# Side-chain changes in a nanobody against a MarR family regulator

The target is a MarR family transcriptional regulator from Candidatus Bathyarchaeota, possibly just one domain of it. The site combines its N-terminal tail, the helix that follows, and helices and loops farther along the chain.

Target sequence: MEDLRRNALWLILVETARSLPMYKHHKAYVRDSVLPEEPEVSAEDLAHRLEMPLGEALVILAELRDGGAD

The binder is a 125-residue nanobody, starting as: QVQLVESGGGSVQAGGSLRLSCAASGSLFSNNLMGWFRQAPGKEREGVAALLTKESSEYYANSVKGRFTVSLDNAKNTVYLQMNSLKPEDTALYYCAAFDIKDPKSTLRIRQAYWGQGTQVTVSA

The two are predicted to dock like this:
């Protein structure tokens, strides 16, 4: 079973997600308001709830769970 | 078991257009990530374009953004890559791939990957 983040498409997902106009705002909201109460929230739930593309949600969750907070 | 077959490659002059097709022999309707990759001689394989099949959002490498468009025709079980304003640096063997992503919560795992054999694109100056 392979990690999507090691796939060559991951960079494309990241580049596109970070260029979206709401990316910084969505990421801050997920970090501050969602993850503290729902640490296991899915990318699909976030995408639906915040009306953002699924690829943006995947990237935001990966950055917050693997990397430091902004 | 899914087989992917690319077609539509060829030779064109710079500024020209080509449309690649990637036909699947089986169902791709699960929450799959579909993508186009390319590899030029002596270089690493790189991602070109991707589509998450249950939504309309499209993802592109910065080097092709605005020139290439990825799309899916569900009725034909086929993914397309429309390539416009082609440049010599777009010359490569182009592959399509389909991935079955397992996304329980925070886990970003690929359960299954299917790859095509590739179709050559050559862009002359």
């Amino acid at each position: 079973m392979e990690d999507l983040r090691r796939n060559a498409l991951w960079l494309i997902l990241v580049e596109t997600a970070r260029s979206l106009p709401m990316y910084k705002h969505h990421k801050a909201y997920v970090r501050d308001s969602v993850l503290p109460e729902e640490p296991e929230v899915s990318a699909e739930d976030l995408a639906h709830r915040l009306e953002m593309p699924l690829g943006e949600a995947l990237v935001i969750l990966a950055e917050l769970r693997d990397g430091g907070a902004d | 078991q899914v087989q992917l077959v690319e077609s539509g490659g060829g030779s064109v002059q710079a500024g020209g257009s080509l449309r690649l097709s990637c036909a699947a022999s089986g169902s791709l309707f699960s929450n799959n990530l579909m993508g186009w990759f390319r590899q030029a001689p002596g270089k690493e394989r790189e991602g070109v374009a991707a589509l998450l099949t249950k939504e309309s959002s499209e993802y592109y490498a910065n080097s092709v953004k605005g020139r290439f468009t990825v799309s899916l025709d569900n009725a034909k079980n086929t993914v397309y890559l429309q390539m416009n304003s082609l440049k010599p640096e777009d010359t490569a063997l182009y592959y399509c791939a389909a991935f079955d992503i397992k996304d329980p919560k925070s886990t970003l795992r690929i359960r299954q990957a299917y790859w095509g054999q590739g179709t050559q694109v050559t862009v002359s100056a």

Numbering is sequential along each chain and follows no antibody scheme. Every structure here, like every gain, loss or neutral result, is computed rather than measured. Each variant is made from, and compared with, the working design, meaning the best so far.

## Glu55→Asp

Q: What does Glu55→Asp in CDR2 do to the predicted strength of the complex?

A: It strengthens it greatly in the model. Both residues rest against target Leu54 and hydrogen-bond to its backbone, so the contacts alone do not explain the gain. The shorter aspartate may hold that bond with less loss of flexibility. Asp55 is kept.

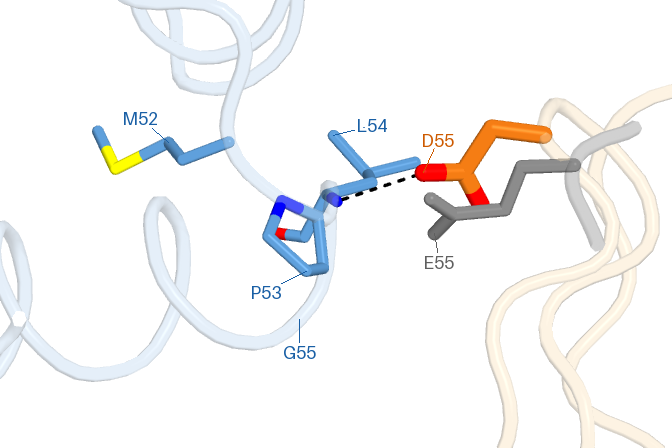
Glu55→Asp, with the old side chain gray, the new one orange, and target Met52, Pro53, Leu54 and Gly55 blue. Each close-up shows one of several predicted models, with close polar atoms joined by dashes; only those that persist from model to model count as bonds in the text.

## Arg109→Lys

Q: After Arg109→Lys in CDR3, is the binder expected to attach better?

A: No, it is predicted to attach about as before. Either long, positive side chain lies against target Met1, suggesting that this contact does not need arginine's guanidinium group. The working design keeps Arg109.

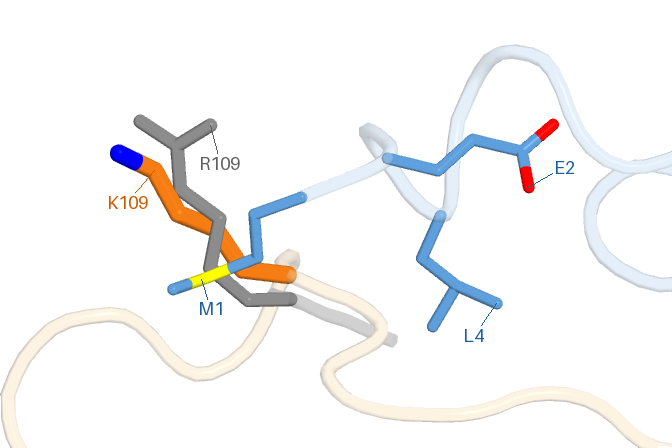
Arg109→Lys with target Met1, Glu2 and Leu4.

## Ile101→Glu

Q: Gain, loss or no change from Ile101→Glu in CDR3?

A: A large predicted loss. Isoleucine only grazes target Leu4, and glutamate finds no lasting partner. Other binder residues lose contact with target Met1, Asn7 and Ile12. A charge beside a hydrophobic leucine is probably costly. Ile101 stays.

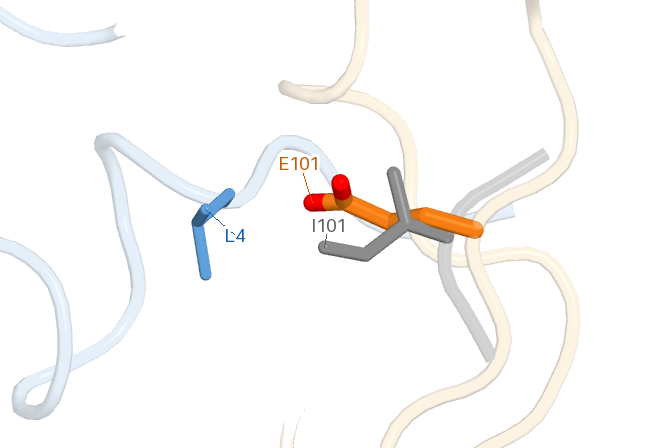
Ile101→Glu with target Leu4.

## Lys105→Gly

Q: What's the verdict on Lys105→Gly in CDR3?

A: Unfavourable, with much weaker predicted binding. Lys105, salt-bridged to target Glu40 in the starting design, only brushes target Ser42 and Arg65 in the working design. Glycine retains the faint Arg65 contact, but binder Tyr60 and Asn62 lose their backbone hydrogen bonds to target Thr16 and Glu15. A more flexible loop may unsettle the wider interface. Lys105 stays.

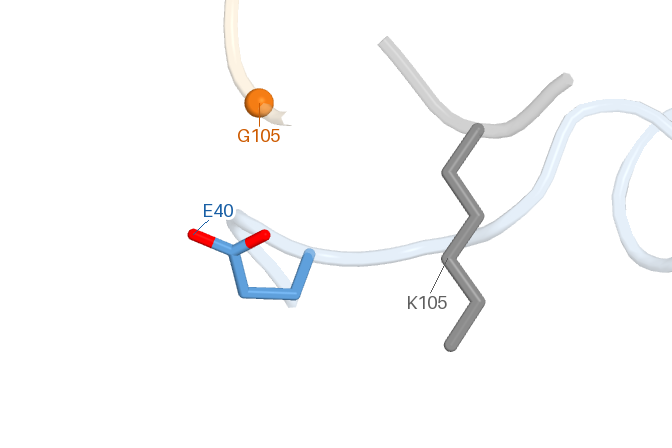
Lys105→Gly with target Glu40, the old binder laid onto the new pose.

## Tyr59→Phe/Ile110→Asn

Q: What does Tyr59→Phe/Ile110→Asn, in CDR2 and CDR3, do to the modelled strength of the complex?

A: It is predicted to weaken it. Lacking the hydroxyl, Phe59 loses the hydrogen bond to the target's Gly55 backbone and the packing with Ile12 and Gly55, though it still meets target Leu13 and Thr16. Asn110 keeps the backbone bond to target Glu2 but gives up packing against Glu2, Leu4 and Asn7. The binder also shifts, losing hydrogen bonds elsewhere. Neither change can be blamed alone, and both are dropped.

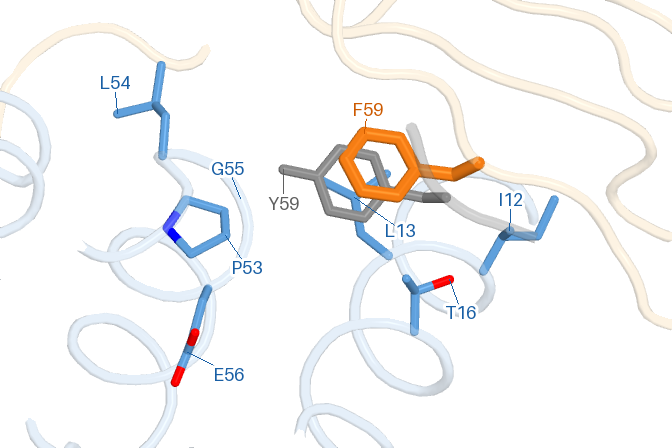
Tyr59→Phe with target residues including Ile12, Leu13, Thr16 and Gly55.

## Asp55→Gly

Q: With Asp55→Gly in CDR2, does the modelled binder attach better?

A: No, it is predicted to attach far less well. Glycine hardly reaches target Leu54 and loses the hydrogen bond to its backbone. The binder's framework Phe37 also leaves target Ala8 and Leu9, suggesting that aspartate helps seat the whole binder. Asp55 stays.

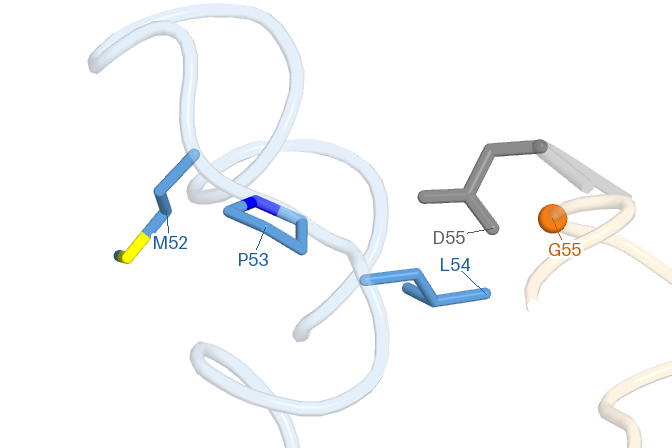
Asp55→Gly with target Met52, Pro53 and Leu54.

## Ile101→Leu

Q: Gain, loss or no change from Ile101→Leu in CDR3?

A: A predicted gain. A glancing contact with target Leu4 becomes proper packing. Leucine has isoleucine's size and hydrophobic character but branches farther from the backbone, which probably brings its bulk closer to the target. Leu101 joins the working design.

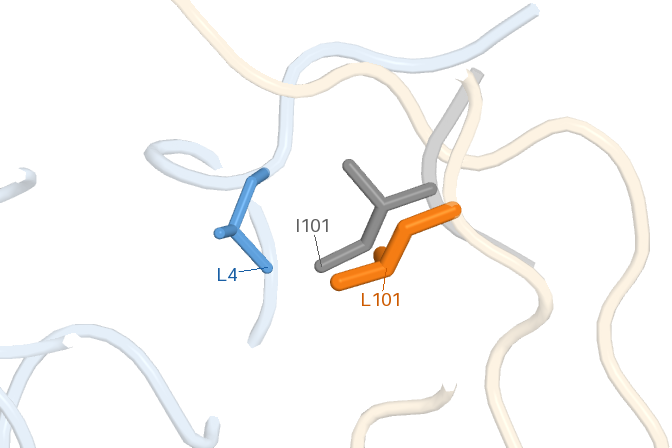
Ile101→Leu with target Leu4.

## Thr107→Arg

Q: What's the verdict on Thr107→Arg in CDR3?

A: Strongly unfavourable for predicted binding. Threonine lightly touches target Asp3, while arginine makes no stable target contact despite its complementary charge. Binder Leu33 even gains contact with target Leu13, so the contacts leave the size of the loss unexplained. The compact threonine may support the loop's shape, and it stays.

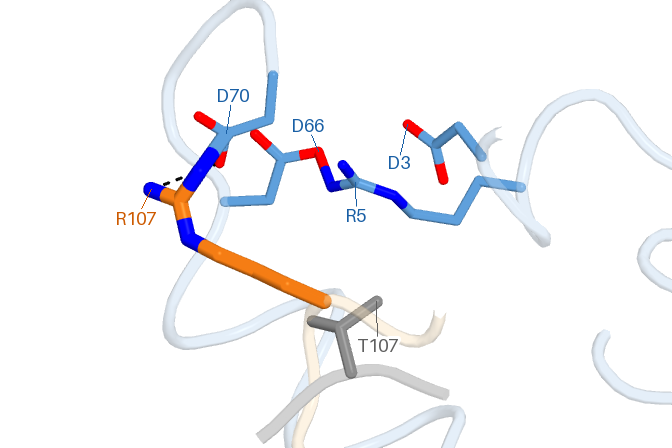
Thr107→Arg with target Asp3, Arg5, Asp66 and Asp70.

## Tyr59→Glu

Q: What does Tyr59→Glu in CDR2 do to the computed strength of the complex?

A: It weakens it sharply in the model. Tyrosine spans target Ile12, Leu13, Thr16 and Gly55 and hydrogen-bonds to the Gly55 backbone. The variant cannot be placed reliably, so its contacts are unknown. A carboxylate is presumably a poor substitute for a ring on this largely nonpolar patch. Tyr59 stays.

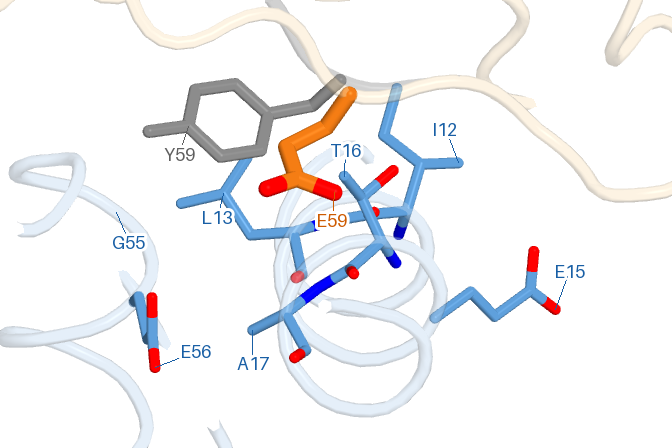
Tyr59→Glu laid onto the earlier design's pose, with target residues including Ile12, Leu13, Thr16 and Gly55.

## Leu108→Lys

Q: After Leu108→Lys in CDR3, is the binder predicted to attach better?

A: No, it is expected to attach much less well. Leucine nestles against target Leu4 and Leu58 and pairs its backbone with Leu4's. Lysine trades all this for a salt bridge with target Asp66, which apparently cannot repay the lost hydrophobic packing and backbone bond. Leu108 stays.

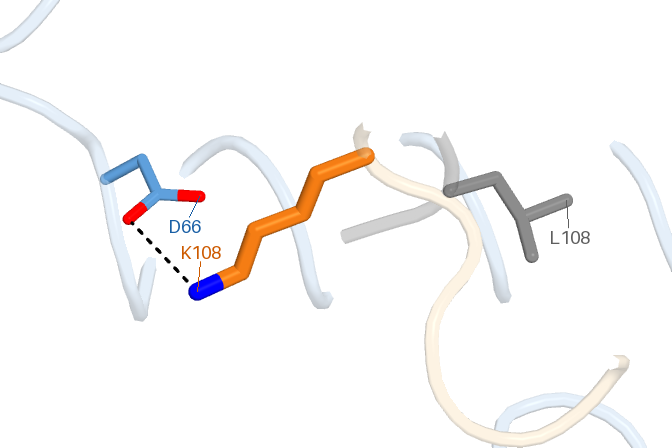
Leu108→Lys with target Asp66, the old binder laid onto the new pose.

## Ile110→Ala

Q: Gain, loss or no change from Ile110→Ala in CDR3?

A: A computed loss. The backbone bond to target Glu2 survives, but a methyl group cannot reproduce isoleucine's packing against target Glu2, Leu4 and Asn7. Binder Leu108 also loses its packing with target Leu4. Nonpolar bulk here seems to help hold the target's tail, and Ile110 stays.

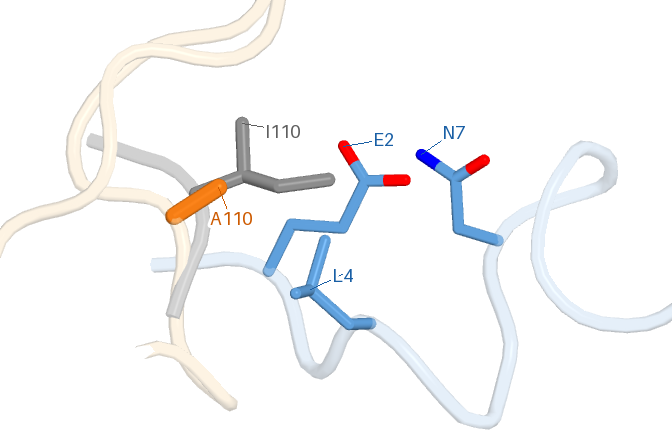
Ile110→Ala with target Glu2, Leu4 and Asn7.

## Asp55→Arg

Q: What's the verdict on Asp55→Arg in CDR2?

A: Unfavourable, with far weaker predicted binding. No trustworthy arrangement of the complex emerges, so new contacts cannot be read. Aspartate bonds to the backbone of target Leu54 at the start of a helix, where exposed amide groups generally welcome a small acceptor. Long, positive arginine probably cannot fill that role. Asp55 stays.

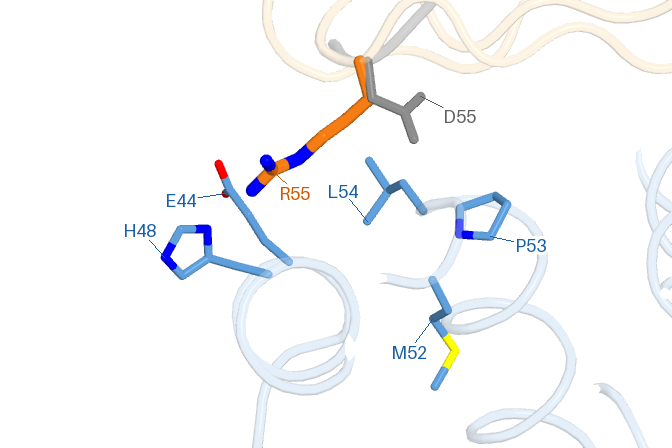
Asp55→Arg with target Glu44, His48, Met52, Pro53 and Leu54.

## Ile110→Asn

Q: What does Ile110→Asn alone do to the predicted strength of the complex?

A: It greatly weakens the modelled complex. Asparagine keeps the backbone bond to target Glu2 and meets Met1, but loses isoleucine's packing with target Glu2, Leu4 and Asn7. Binder Asp55 also loses its bond to target Leu54. Taken with alanine, this suggests a need for both bulk and hydrophobicity. The earlier pairing with Phe59 starts from a different working design, so its milder loss cannot be credited to phenylalanine. Ile110 stays.

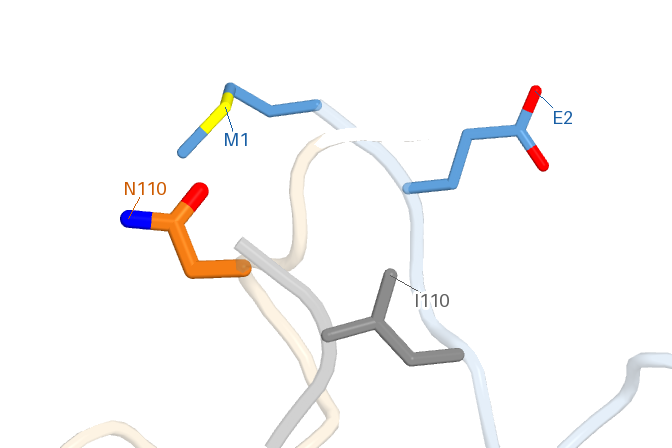
Ile110→Asn with target Met1 and Glu2, the old binder laid onto the new pose.

## Leu52→Phe/Arg109→Lys

Q: After Leu52→Phe/Arg109→Lys, in CDR2 and CDR3, is the binder expected to attach better?

A: Yes, it is predicted to attach better. Binder Leu52 meets only target Leu54, whereas the larger ring also reaches target Leu13, Gly55 and Leu58. Lys109 remains against target Met1, exchanging a hydrogen bond to its backbone for a salt bridge with target Asp3. Binder Lys54 and Asp55 lose their packing with target Leu54. The neutral result for Arg109→Lys alone hints that the ring matters more, but the salt bridge is new and Phe52 is never tested separately. Both changes are kept.

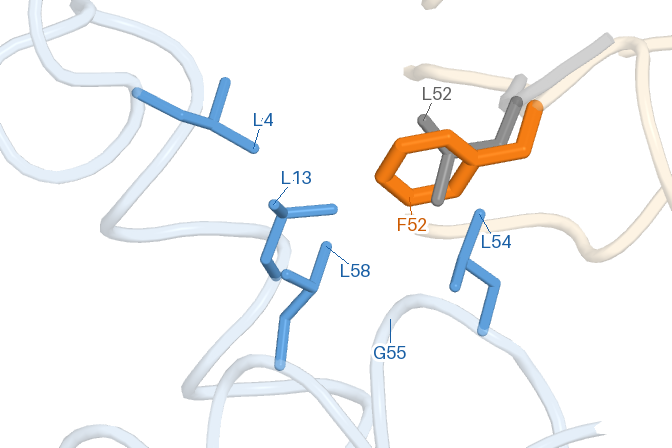
Leu52→Phe with target Leu4, Leu13, Leu54, Gly55 and Leu58.

## Ser57→Gly

Q: Gain, loss or no change from Ser57→Gly in CDR2?

A: A predicted loss. Serine sits against target Pro53, which glycine only skims. Removing the side chain probably costs a small, useful contact and may loosen the loop. Ser57 stays.

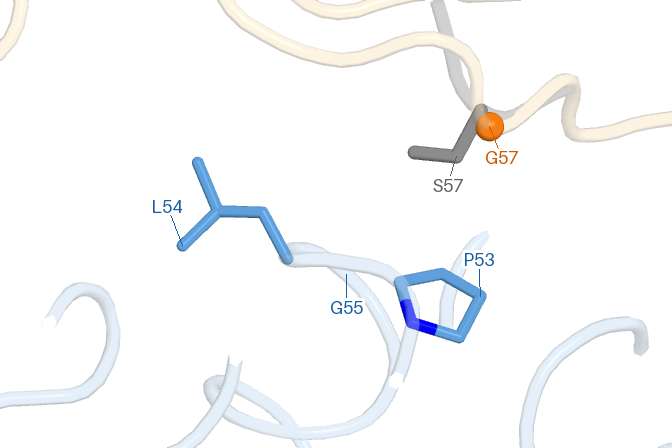
Ser57→Gly with target Pro53, Leu54 and Gly55.

## Gly35→Asp

Q: What's the verdict on Gly35→Asp in CDR1?

A: Unfavourable, with weaker predicted binding. Aspartate presses against target Leu9, which glycine scarcely reaches. But binder Leu33, Phe37, Ala50 and Phe99 already surround that leucine, so the added contact probably buries a charge among nonpolar groups. Gly35 stays.

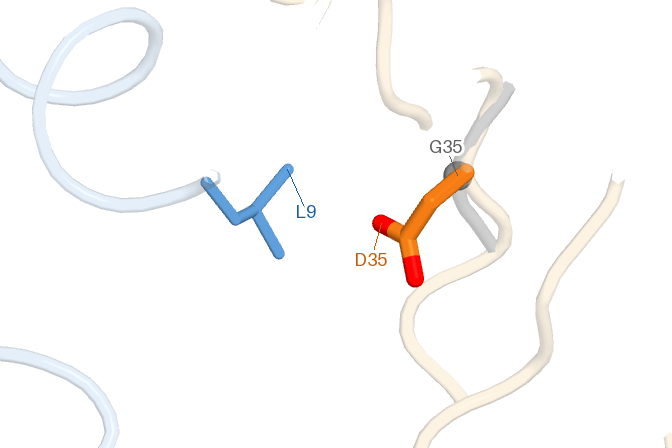
Gly35→Asp with target Leu9.

## The resulting design

The best design carries Leu52→Phe/Glu55→Asp/Ile101→Leu/Arg109→Lys. Its interface is modelled with confidence, and it is predicted to bind far better than the starting design.

Final sequence: QVQLVESGGGSVQAGGSLRLSCAASGSLFSNNLMGWFRQAPGKEREGVAALFTKDSSEYYANSVKGRFTVSLDNAKNTVYLQMNSLKPEDTALYYCAAFDLKDPKSTLKIRQAYWGQGTQVTVSA

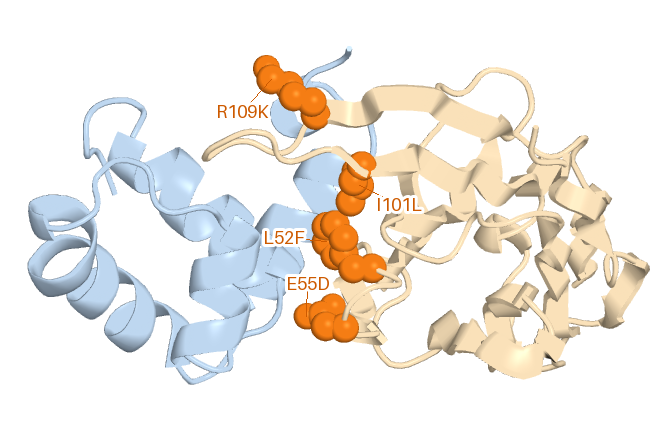
The whole final complex, with the target pale blue, the binder pale orange and the side chains that differ from the start as orange spheres.

## What this target wants from a binder

In CDR2, the predictions favor a short hydrogen-bond acceptor, Asp55, at the target's Leu54 backbone, and Ser57 against target Pro53. They favor aromatic cover around target Leu13 and Gly55, from Tyr59 and from Phe52, the latter tested only alongside Lys109.

In CDR3, they favor hydrophobic Leu101, Leu108 and Ile110 around target Leu4, with the backbones of 108 and 110 bonded to the target's tail. Binder position 109 accepts either arginine or lysine.

The predictions argue against charges facing nonpolar patches at binder positions 35, 59, 101 and 108, a small or polar residue at 110, arginine at 55 or 107, and glycine at 55, 57 or 105.